The site on this bacterial peptidyl-prolyl cis-trans isomerase mixes aliphatic and aromatic side chains with polar groups and exposed backbone. A binder has to cover the greasy parts while replacing the hydrogen bonds that the polar parts otherwise make with water. The binder here is a nanobody, numbered sequentially rather than by an antibody scheme. All structures and effects on binding come from a computer model's assessment of the interface, and none is measured.

Target: MSIVNANSVISIHYTLRNEEGETLDSSEGQQPLNYLHGAGNIIPGLENALAGLNTGDSFSVTVQPEQGYGELNPDMIQKVPRSAFEGFEGELVAGMPLTASGANGETMNVTIIEVDDEHVTVNGNHPLAGMVLCFSGTVEAVREATSEELEHGHAH

Starting nanobody: EVQLVESGGGLVQPGGSLRLSCAASGRTISGYDMGWFRQAPGQEREFVALIDSIYGSTDYSDSAKGRFTISRDNAKNTVYLQMNSLKPEDTGVYFCAAKRPVMLRFTYWGQGTQVTVSS

Predicted starting complex, target first:
């Protein structure tokens, strides 16, 4: 059996869920995810949780935001009056992406996180920032990285 | 396995526009973050634009903001880069790329399409 450690190429099958149990991503039914361990190629909370596992081991790990895509920056969350969207075609719903323009003509990418009768709350953070990420899966294979993979810093 | 093929590059005058296309095959792109990168001769490949797989959020380099728009059409399994107000410094080979959200680096790359902005 091979152990997950630095300088190994790891193959995993996984499912990523949010705290509500909603599947956000999954390798099931596809090829496993391959990555070079110890090189920062996947989010740190998952990489740390996989260290020391063997081929064939199952894993279930909850990754807090600081070990995933980071904590929310509240300065990038804004409540905007619904009147600002009066020309918008269609229904405003949570999860919807928008491109917003600032006073200086700058553009920024935001996502709607809440809509009520008077306001739309938008989020300019990375889409997964502030999220607790729930991974489950299996280590499918562990092999030594080639010298070329180590030089390049990623699995081939 | 995702295979990516770019098209739509060419020679254009400063101030002109181009729309690049990236046709994916082998798998649907609906579960993949998609991006565009470019590389000028003698330079490192640089980020241009990204569209996220989960929420469809977009991100752009400082040089691309306000001029370029990334979009995806999951039904056609295609990603686009609309490039407006092109400048000579936009010249380079443009690459389409794909990754799963958990990856911090893009894992699938196209062969690239040349964009040349010259009078």
């Amino acid at each position: 059996m091979s152990i997950v450690n630095a300088n190994s190429v790891i193959s995993i099958h996984y499912t990523l869920r949010n705290e509500e149990g909603e599947t956000l991503d999954s390798s099931e039914g596809q090829q496993p995810l391959n990555y070079l361990h110890g090189a920062g190629n996947i989010i740190p909370g998952l990489e740390n949780a996989l260290a020391g596992l063997n081929t064939g081991d199952s894993f279930s790990v909850t990754v807090q935001p600081e070990q995933g895509y980071g904590e929310l920056n509240p300065d990038m969350i804004q409540k905007v009056p619904r009147s600002a969207f009066e020309g918008f075609e269609g229904e405003l719903v949570a999860g919807m992406p928008l491109t917003a323009s600032g006073a200086n003509g700058e553009t920024m990418n935001v996502t709607i996180i809440e809509v009520d009768d008077e306001h739309v709350t938008v989020n300019g953070n990375h889409p997964l920032a502030g999220m607790v990420l729930c991974f489950s899966g299996t280590v499918e294979a562990v092999r030594e990285a080639t010298s070329e993979e180590l030089e390049h810093g990623h699995a081939h | 396995e995702v295979q990516l093929v770019e098209s739509g590059g060419g020679l254009v005058q400063p101030g002109g526009s181009l729309r690049l296309s990236c046709a994916a095959s082998g798998r649907t792109i609906s579960g993949y973050d998609m991006g565009w990168f470019r590389q000028a001769p003698g330079q490192e490949r640089e980020f241009v634009a990204l569209i996220d797989s989960i929420y469809g959020s977009t991100d752009y380099s400082d040089s691309a903001k306000g001029r370029f728009t990334i979009s995806r059409d999951n039904a056609k399994n295609t990603v686009y880069l609309q490039m407006n107000s092109l400048k000579p410094e936009d010249t380079g080979v443009y690459f389409c790329a794909a990754k799963r959200p958990v990856m911090l680096r893009f894992t699938y790359w196209g062969q690239g399409t040349q964009v040349t902005v010259s009078s």

## Candidate 1: position 103

The change is isoleucine in place of Met103, a CDR3 residue lying against the target's Leu33, Tyr35, Asn41 and Ile42. It is predicted to be harmful and is dropped. Isoleucine keeps only Leu33, and the binder's Arg105 loses its hydrogen bond to target Asn41. A short, branched side chain probably cannot follow this surface as flexible methionine does.

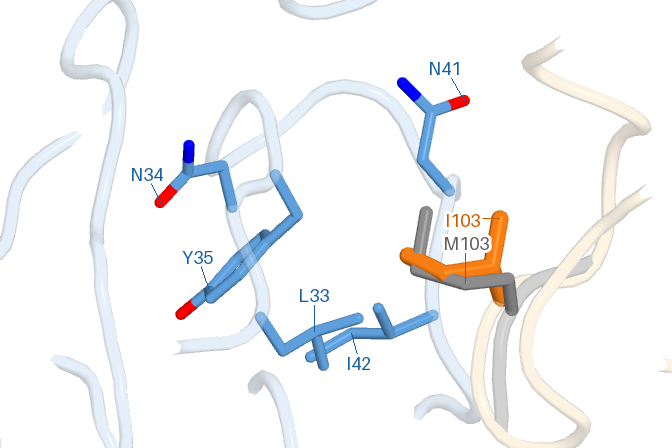
Isoleucine (orange) in place of Met103 (gray), with target residues in blue, including Leu33, Tyr35, Asn41 and Ile42. Only one of the repeated predictions is pictured each time, with dashes for its possible hydrogen bonds; the text follows the consensus of the predictions, so the two can differ.

## Candidate 2: position 104

This has alanine in place of Leu104, which in CDR3 makes a backbone-to-backbone hydrogen bond with target Asn41 and touches Asn41, Ile42 and Ile43. The modelled interaction gets weaker, so leucine stays. Alanine holds on to Asn41 but reaches neither isoleucine, while the binder's Val102 trades target Ile43 for Tyr14. Lost hydrophobic contact is the likely cost.

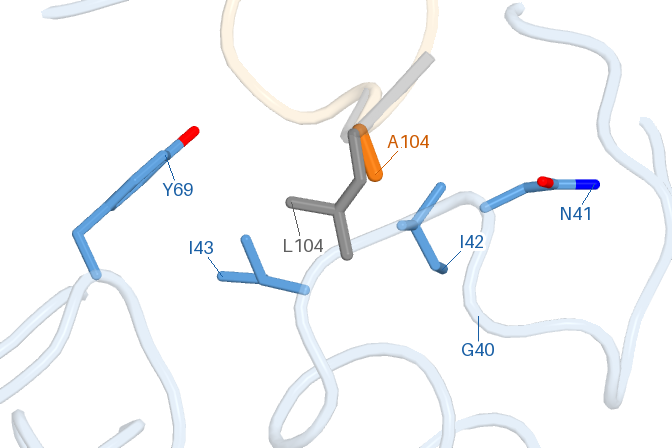
Alanine in place of Leu104, beside target Asn41, Ile42 and Ile43.

## Candidate 3: positions 31 and 58

Serine goes in place of Gly31 in CDR1, and isoleucine in place of Thr58 in CDR2. The glycine grazes target Asp25, and the threonine hydrogen-bonds to target Asn109. The pair ranks higher and becomes the current lead. Ser31 gains a hydrogen bond to target Gln30, whereas Ile58 merely brushes Asn109. The new bond may help, but neither change is tested alone.

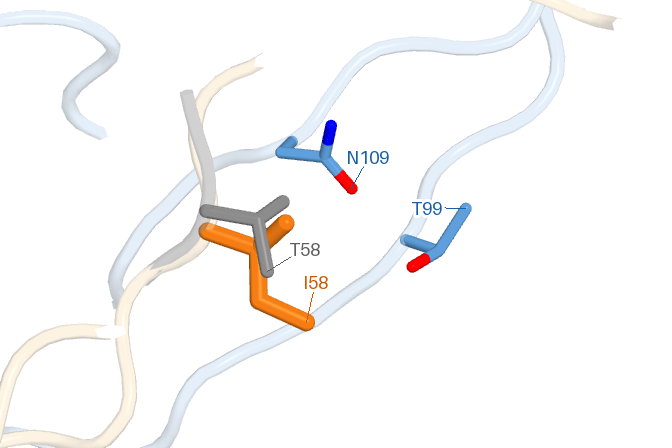
Isoleucine in place of Thr58, near target Thr99 and Asn109.

## Candidate 4: positions 100 and 104

CDR3 takes glycine in place of Arg100 and serine in place of Leu104. The arginine forms a salt bridge with target Asp25, hydrogen-bonds to Tyr14, Gln30 and the Ser26 backbone, and touches Leu33. The leucine covers target Asn41, Ile42 and Ile43.

This candidate ranks far lower and is discarded. Gly100 only skims target Tyr69, although Ser104 keeps the Asn41 bond and Ile43 contact and adds hydrogen bonds to the Gly40 and Ile42 backbone. The whole nanobody shifts, rearranging its CDR1 and CDR2 contacts. Losing both a polar network and a hydrophobic side chain plausibly explains the result, though their shares cannot be separated.

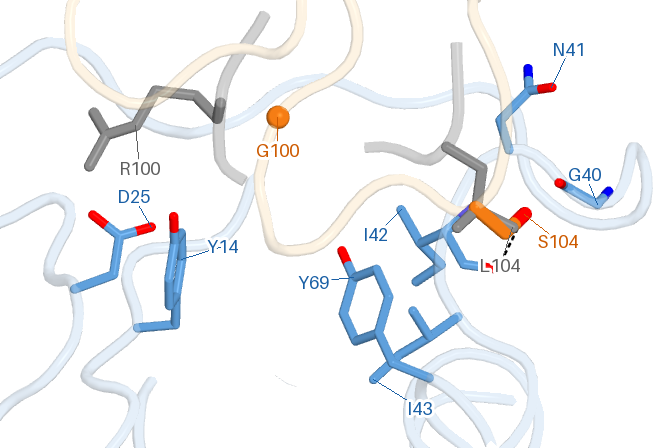
Glycine in place of Arg100 and serine in place of Leu104, with target Tyr14, Asp25, Asn41, Ile43 and Tyr69.

## Candidate 5: position 105

Next is asparagine in place of Arg105, which hydrogen-bonds from CDR3 to target Asn41. The change is predicted to be neutral and is not kept. Asparagine has only glancing contact with target Gly40 and Asn41, suggesting that the arginine's bond is worth little.

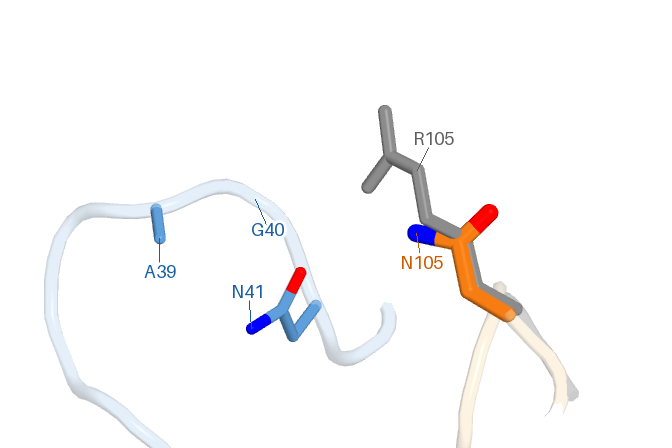
Asparagine in place of Arg105, near target Gly40 and Asn41.

## Candidate 6: position 27

CDR1 receives isoleucine in place of Arg27, which rests against target Gln31 and hydrogen-bonds to it. This outperforms the current lead in silico and replaces it. Ile27 has no persistent contact with the target, so the contacts do not explain the gain.

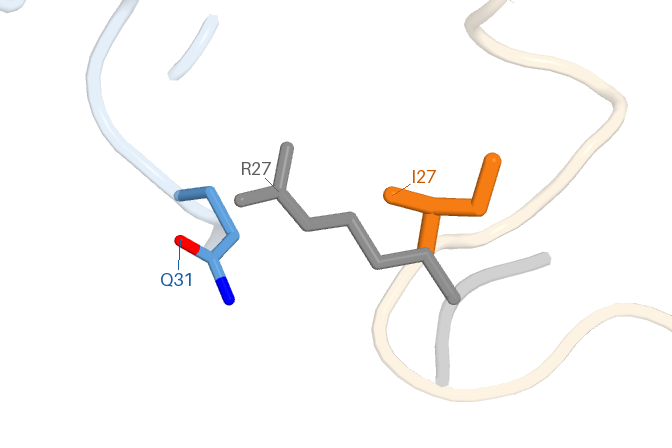
Isoleucine in place of Arg27, with target Gln31.

## Candidate 7: position 104

Here the change is isoleucine in place of Leu104, the neighbor of target Asn41, Ile42 and Ile43. The ranking is essentially unchanged, and leucine remains. Isoleucine loses Ile43 but keeps the backbone bond and, unlike alanine, still reaches Ile42, which may be enough.

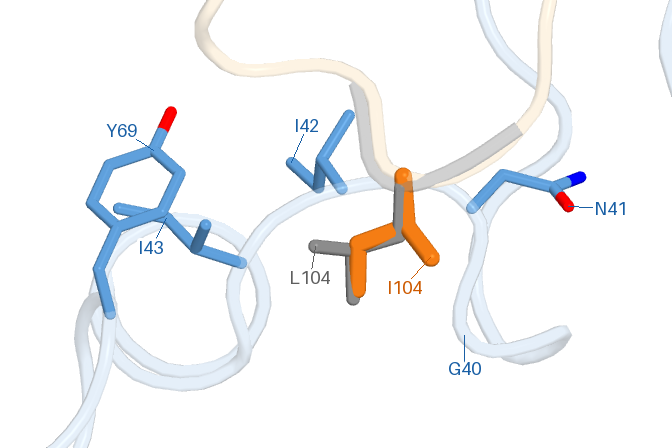
Isoleucine in place of Leu104, beside target Asn41, Ile42 and Ile43.

## Candidate 8: position 57

This candidate has histidine in place of Ser57, a CDR2 residue that hydrogen-bonds to target Thr111 and touches Pro127. It is predicted to be harmless, but is not adopted. Histidine keeps Pro127 and gives up Thr111, so that bond appears dispensable.

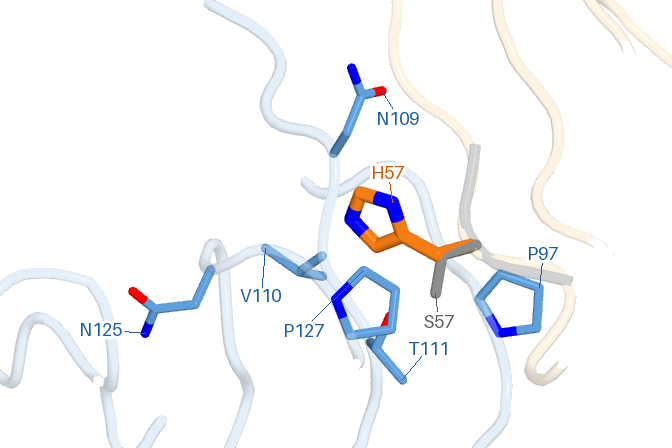
Histidine in place of Ser57, near target Thr111 and Pro127.

## Candidate 9: position 105

Leucine goes in place of Arg105, which in the current lead touches target Asn41 and His154 and hydrogen-bonds to the Gly153 backbone. The modelled interaction holds steady, and arginine stays. Leucine retains Asn41 and His154 without the bond, and the binder's Ile58 picks up target Pro97. As with asparagine, the positive charge seems unnecessary.

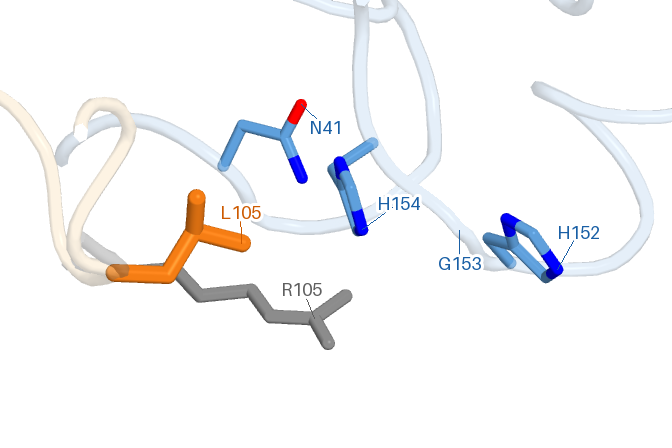
Leucine in place of Arg105, near target Asn41, Gly153 and His154.

## Candidate 10: position 104

Now comes valine in place of Leu104, the residue spanning target Asn41, Ile42 and Ile43. It performs about equally in silico and is set aside. Valine keeps the backbone bond and touches Asn41 and Ile42, while the binder's Ile58 meets target Pro97. Even this smaller side chain apparently supplies enough hydrophobic surface.

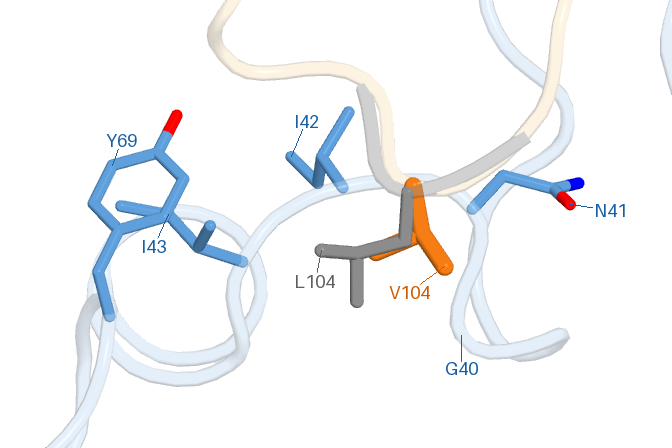
Valine in place of Leu104, beside target Asn41, Ile42 and Ile43.

## Candidate 11: positions 58 and 102

The changes are valine in place of Ile58, which brushes target Asn109, and leucine in place of Val102. In CDR3, Val102 nestles among target Leu33, Ile43 and Phe135, and its backbone hydrogen-bonds to Ile43 and Tyr69. Together they are predicted to be neutral, and neither is kept.

Val58 stays marginal, and the binder's Tyr60 meets target Asn109. Leu102 preserves the backbone bonds and exchanges Ile43 packing for Tyr14, Ile42 and Leu46. The pocket seems to accept a larger side chain without obviously rewarding it.

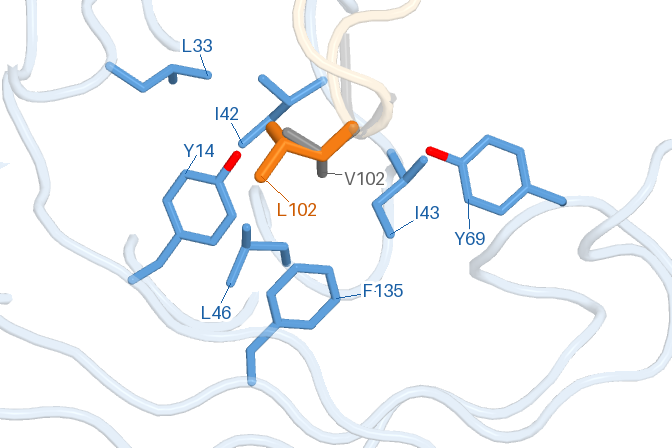
Leucine in place of Val102, among target Tyr14, Leu33, Ile42, Leu46 and Phe135.

## Candidate 12: positions 26 and 56

This combines proline in place of Gly26 in CDR1 with asparagine in place of Gly56 in CDR2. The glycines graze target Gln31 and Pro97, respectively. The candidate ranks level with the current lead, which stands. Both replacements remain just as peripheral, which probably explains the indifference.

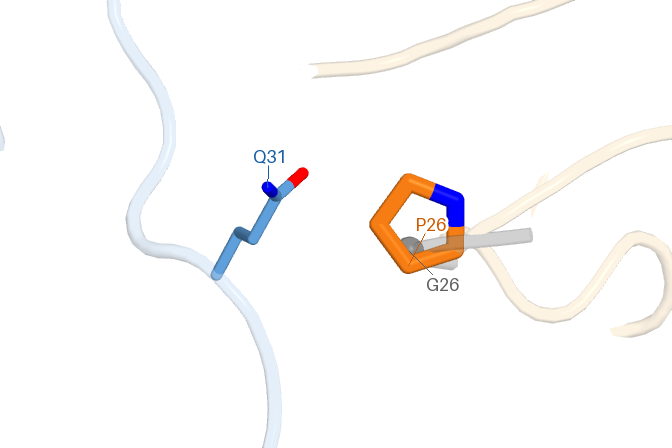
Proline in place of Gly26, with target Gln31.

## Candidate 13: positions 52 and 59

CDR2 takes glycine in place of Asp52, which skims target Pro127, and tyrosine in place of Asp59, which hydrogen-bonds to target Asn109. The modelled interaction is about as strong as before, and both aspartates stay. Gly52 loses touch with the target, and Tyr59 leans on Asn109. The binder's Ile58, Tyr60 and Lys65 gain contacts with target Pro97, Asn109 and Thr99, respectively, so gains and losses may cancel.

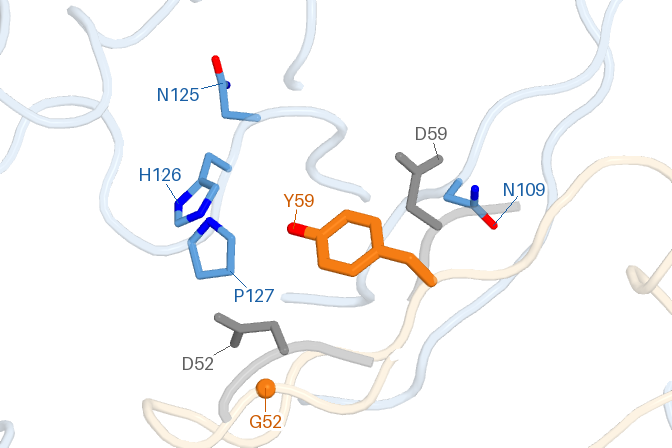
Glycine in place of Asp52 and tyrosine in place of Asp59, near target Asn109 and Pro127.

## Candidate 14: position 52

The change is arginine in place of Asp52, which makes only light contact with target Pro127. It is predicted to be beneficial and joins the current lead. Arg52 settles against Pro127, while the binder's Tyr55 moves from that proline to target Leu24. No salt bridge appears. The long side chain probably covers the proline better, since removing the acid with glycine, albeit alongside another change, brings no gain.

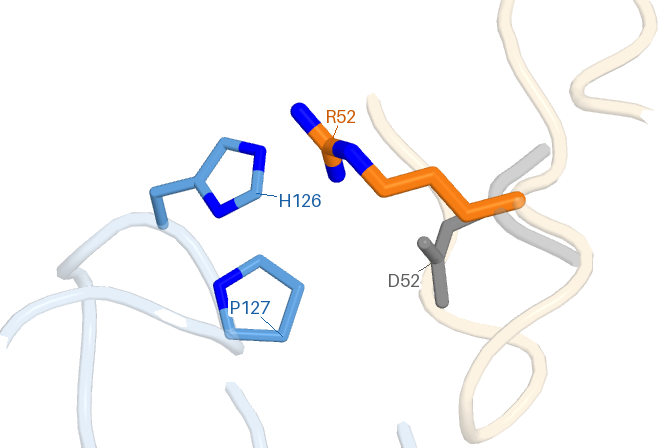
Arginine in place of Asp52, beside target His126 and Pro127.

## Candidate 15: positions 55 and 57

CDR2 gets tryptophan in place of Tyr55, which lies against target Leu24 and Leu128, and glutamate in place of Ser57, which touches Pro127. The pair underperforms in silico and is dropped. Trp55 swaps Leu24 for Pro127, and Glu57 stays on that proline. New hydrogen bonds, from the binder's Arg52 to target His126 and from its Arg105 to target Asn41 and Gly153, do not compensate. The larger ring or an acid beside a nonpolar patch could be responsible.

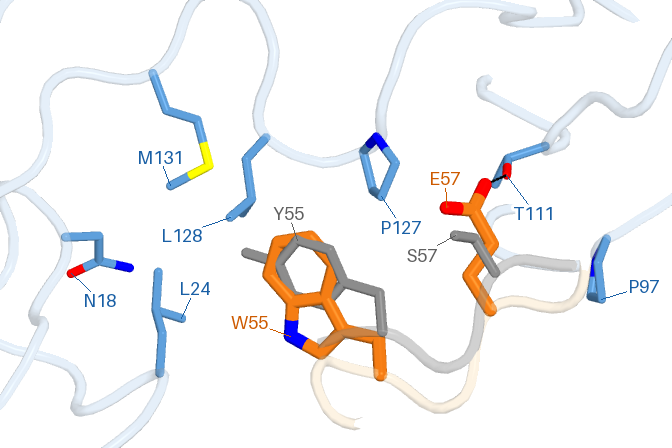
Tryptophan in place of Tyr55 and glutamate in place of Ser57, near target Leu24, Pro127 and Leu128.

## Candidate 16: position 104

This has methionine in place of Leu104, which contacts target Asn41, Ile42 and Ile43. The effect is predicted to be neutral, so leucine stays. Methionine reproduces those contacts and the backbone bond, and the binder's Tyr108 gains a hydrogen bond to target Gln31. Hydrophobic bulk seems to matter more here than exact shape.

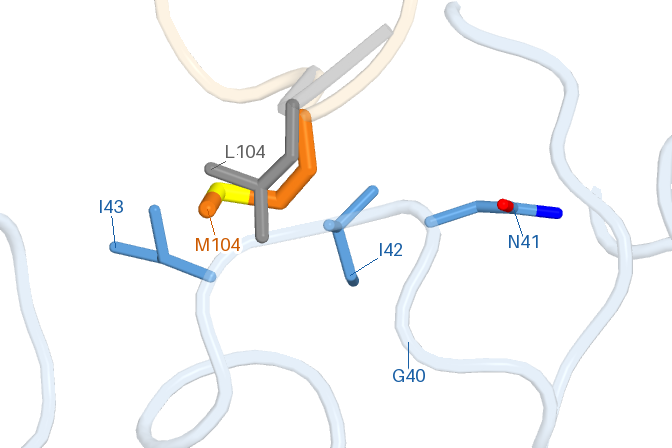
Methionine in place of Leu104, beside target Asn41, Ile42 and Ile43.

## Candidate 17: position 102

Isoleucine goes in place of Val102, which sits among target Leu33, Ile43 and Phe135. It ranks about the same and is not carried forward. The backbone bonds to Ile43 and Tyr69 persist, packing moves from Ile43 to Tyr14, and the binder's Tyr108 again bonds to target Gln31. As with leucine, the extra carbon seems only to redistribute contact.

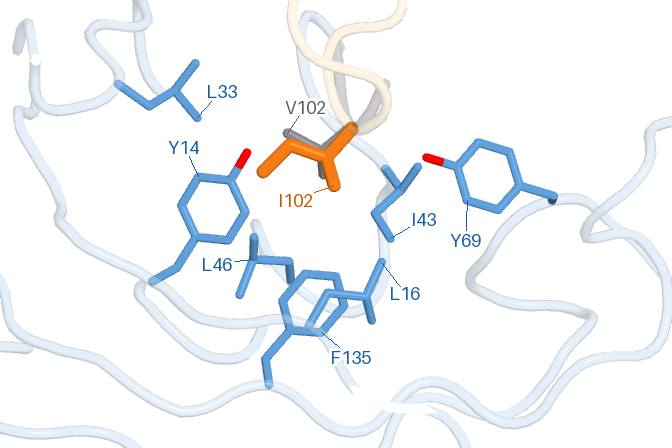
Isoleucine in place of Val102, among target Tyr14, Leu33, Ile43 and Phe135.

## The overall best design

The best design is candidate 14, which carries Ile27, Ser31, Arg52 and Ile58. It ranks far higher than the starting nanobody, and its interface is predicted with confidence.

Sequence: EVQLVESGGGLVQPGGSLRLSCAASGITISSYDMGWFRQAPGQEREFVALIRSIYGSIDYSDSAKGRFTISRDNAKNTVYLQMNSLKPEDTGVYFCAAKRPVMLRFTYWGQGTQVTVSS

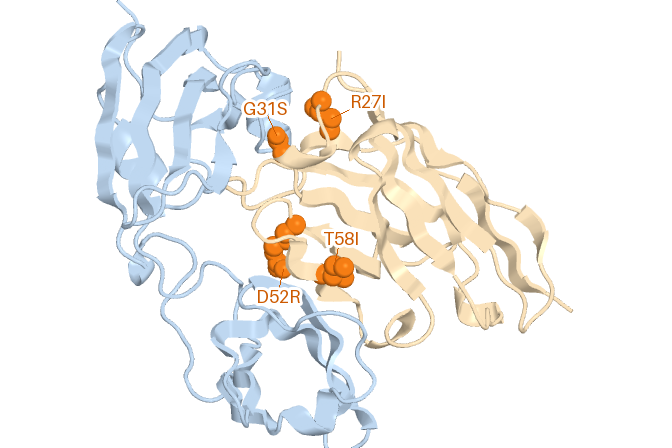
The final complex, with the target in pale blue, the binder in pale orange and the side chains that differ from the start as orange spheres.

## What this target wants

The predictions favor an interface carried by CDR3 residues 100 to 104, with backbone hydrogen bonds to target Asn41, Ile43 and Tyr69. They favor an aliphatic side chain at 102, methionine over isoleucine at 103, and a hydrophobic residue at least as large as valine at 104. Arg100 looks worth keeping for its network with target Asp25, Ser26 and Gln30, although it is never changed alone.

Around that core, the model prefers arginine at 52 against target Pro127, with the binder's Ile54 and Tyr55 covering target Leu24 and Leu128. It also prefers isoleucine at 27, for unclear reasons, and Ser31 and Ile58 as a pair. Position 105 accepts charged, polar or nonpolar side chains.

The predictions argue against alanine at 104, against Gly100 with Ser104, and against Trp55 with Glu57. Extra hydrogen bonds at the rim are no reliable guide to a higher ranking, especially when hydrophobic contact is given up along the way.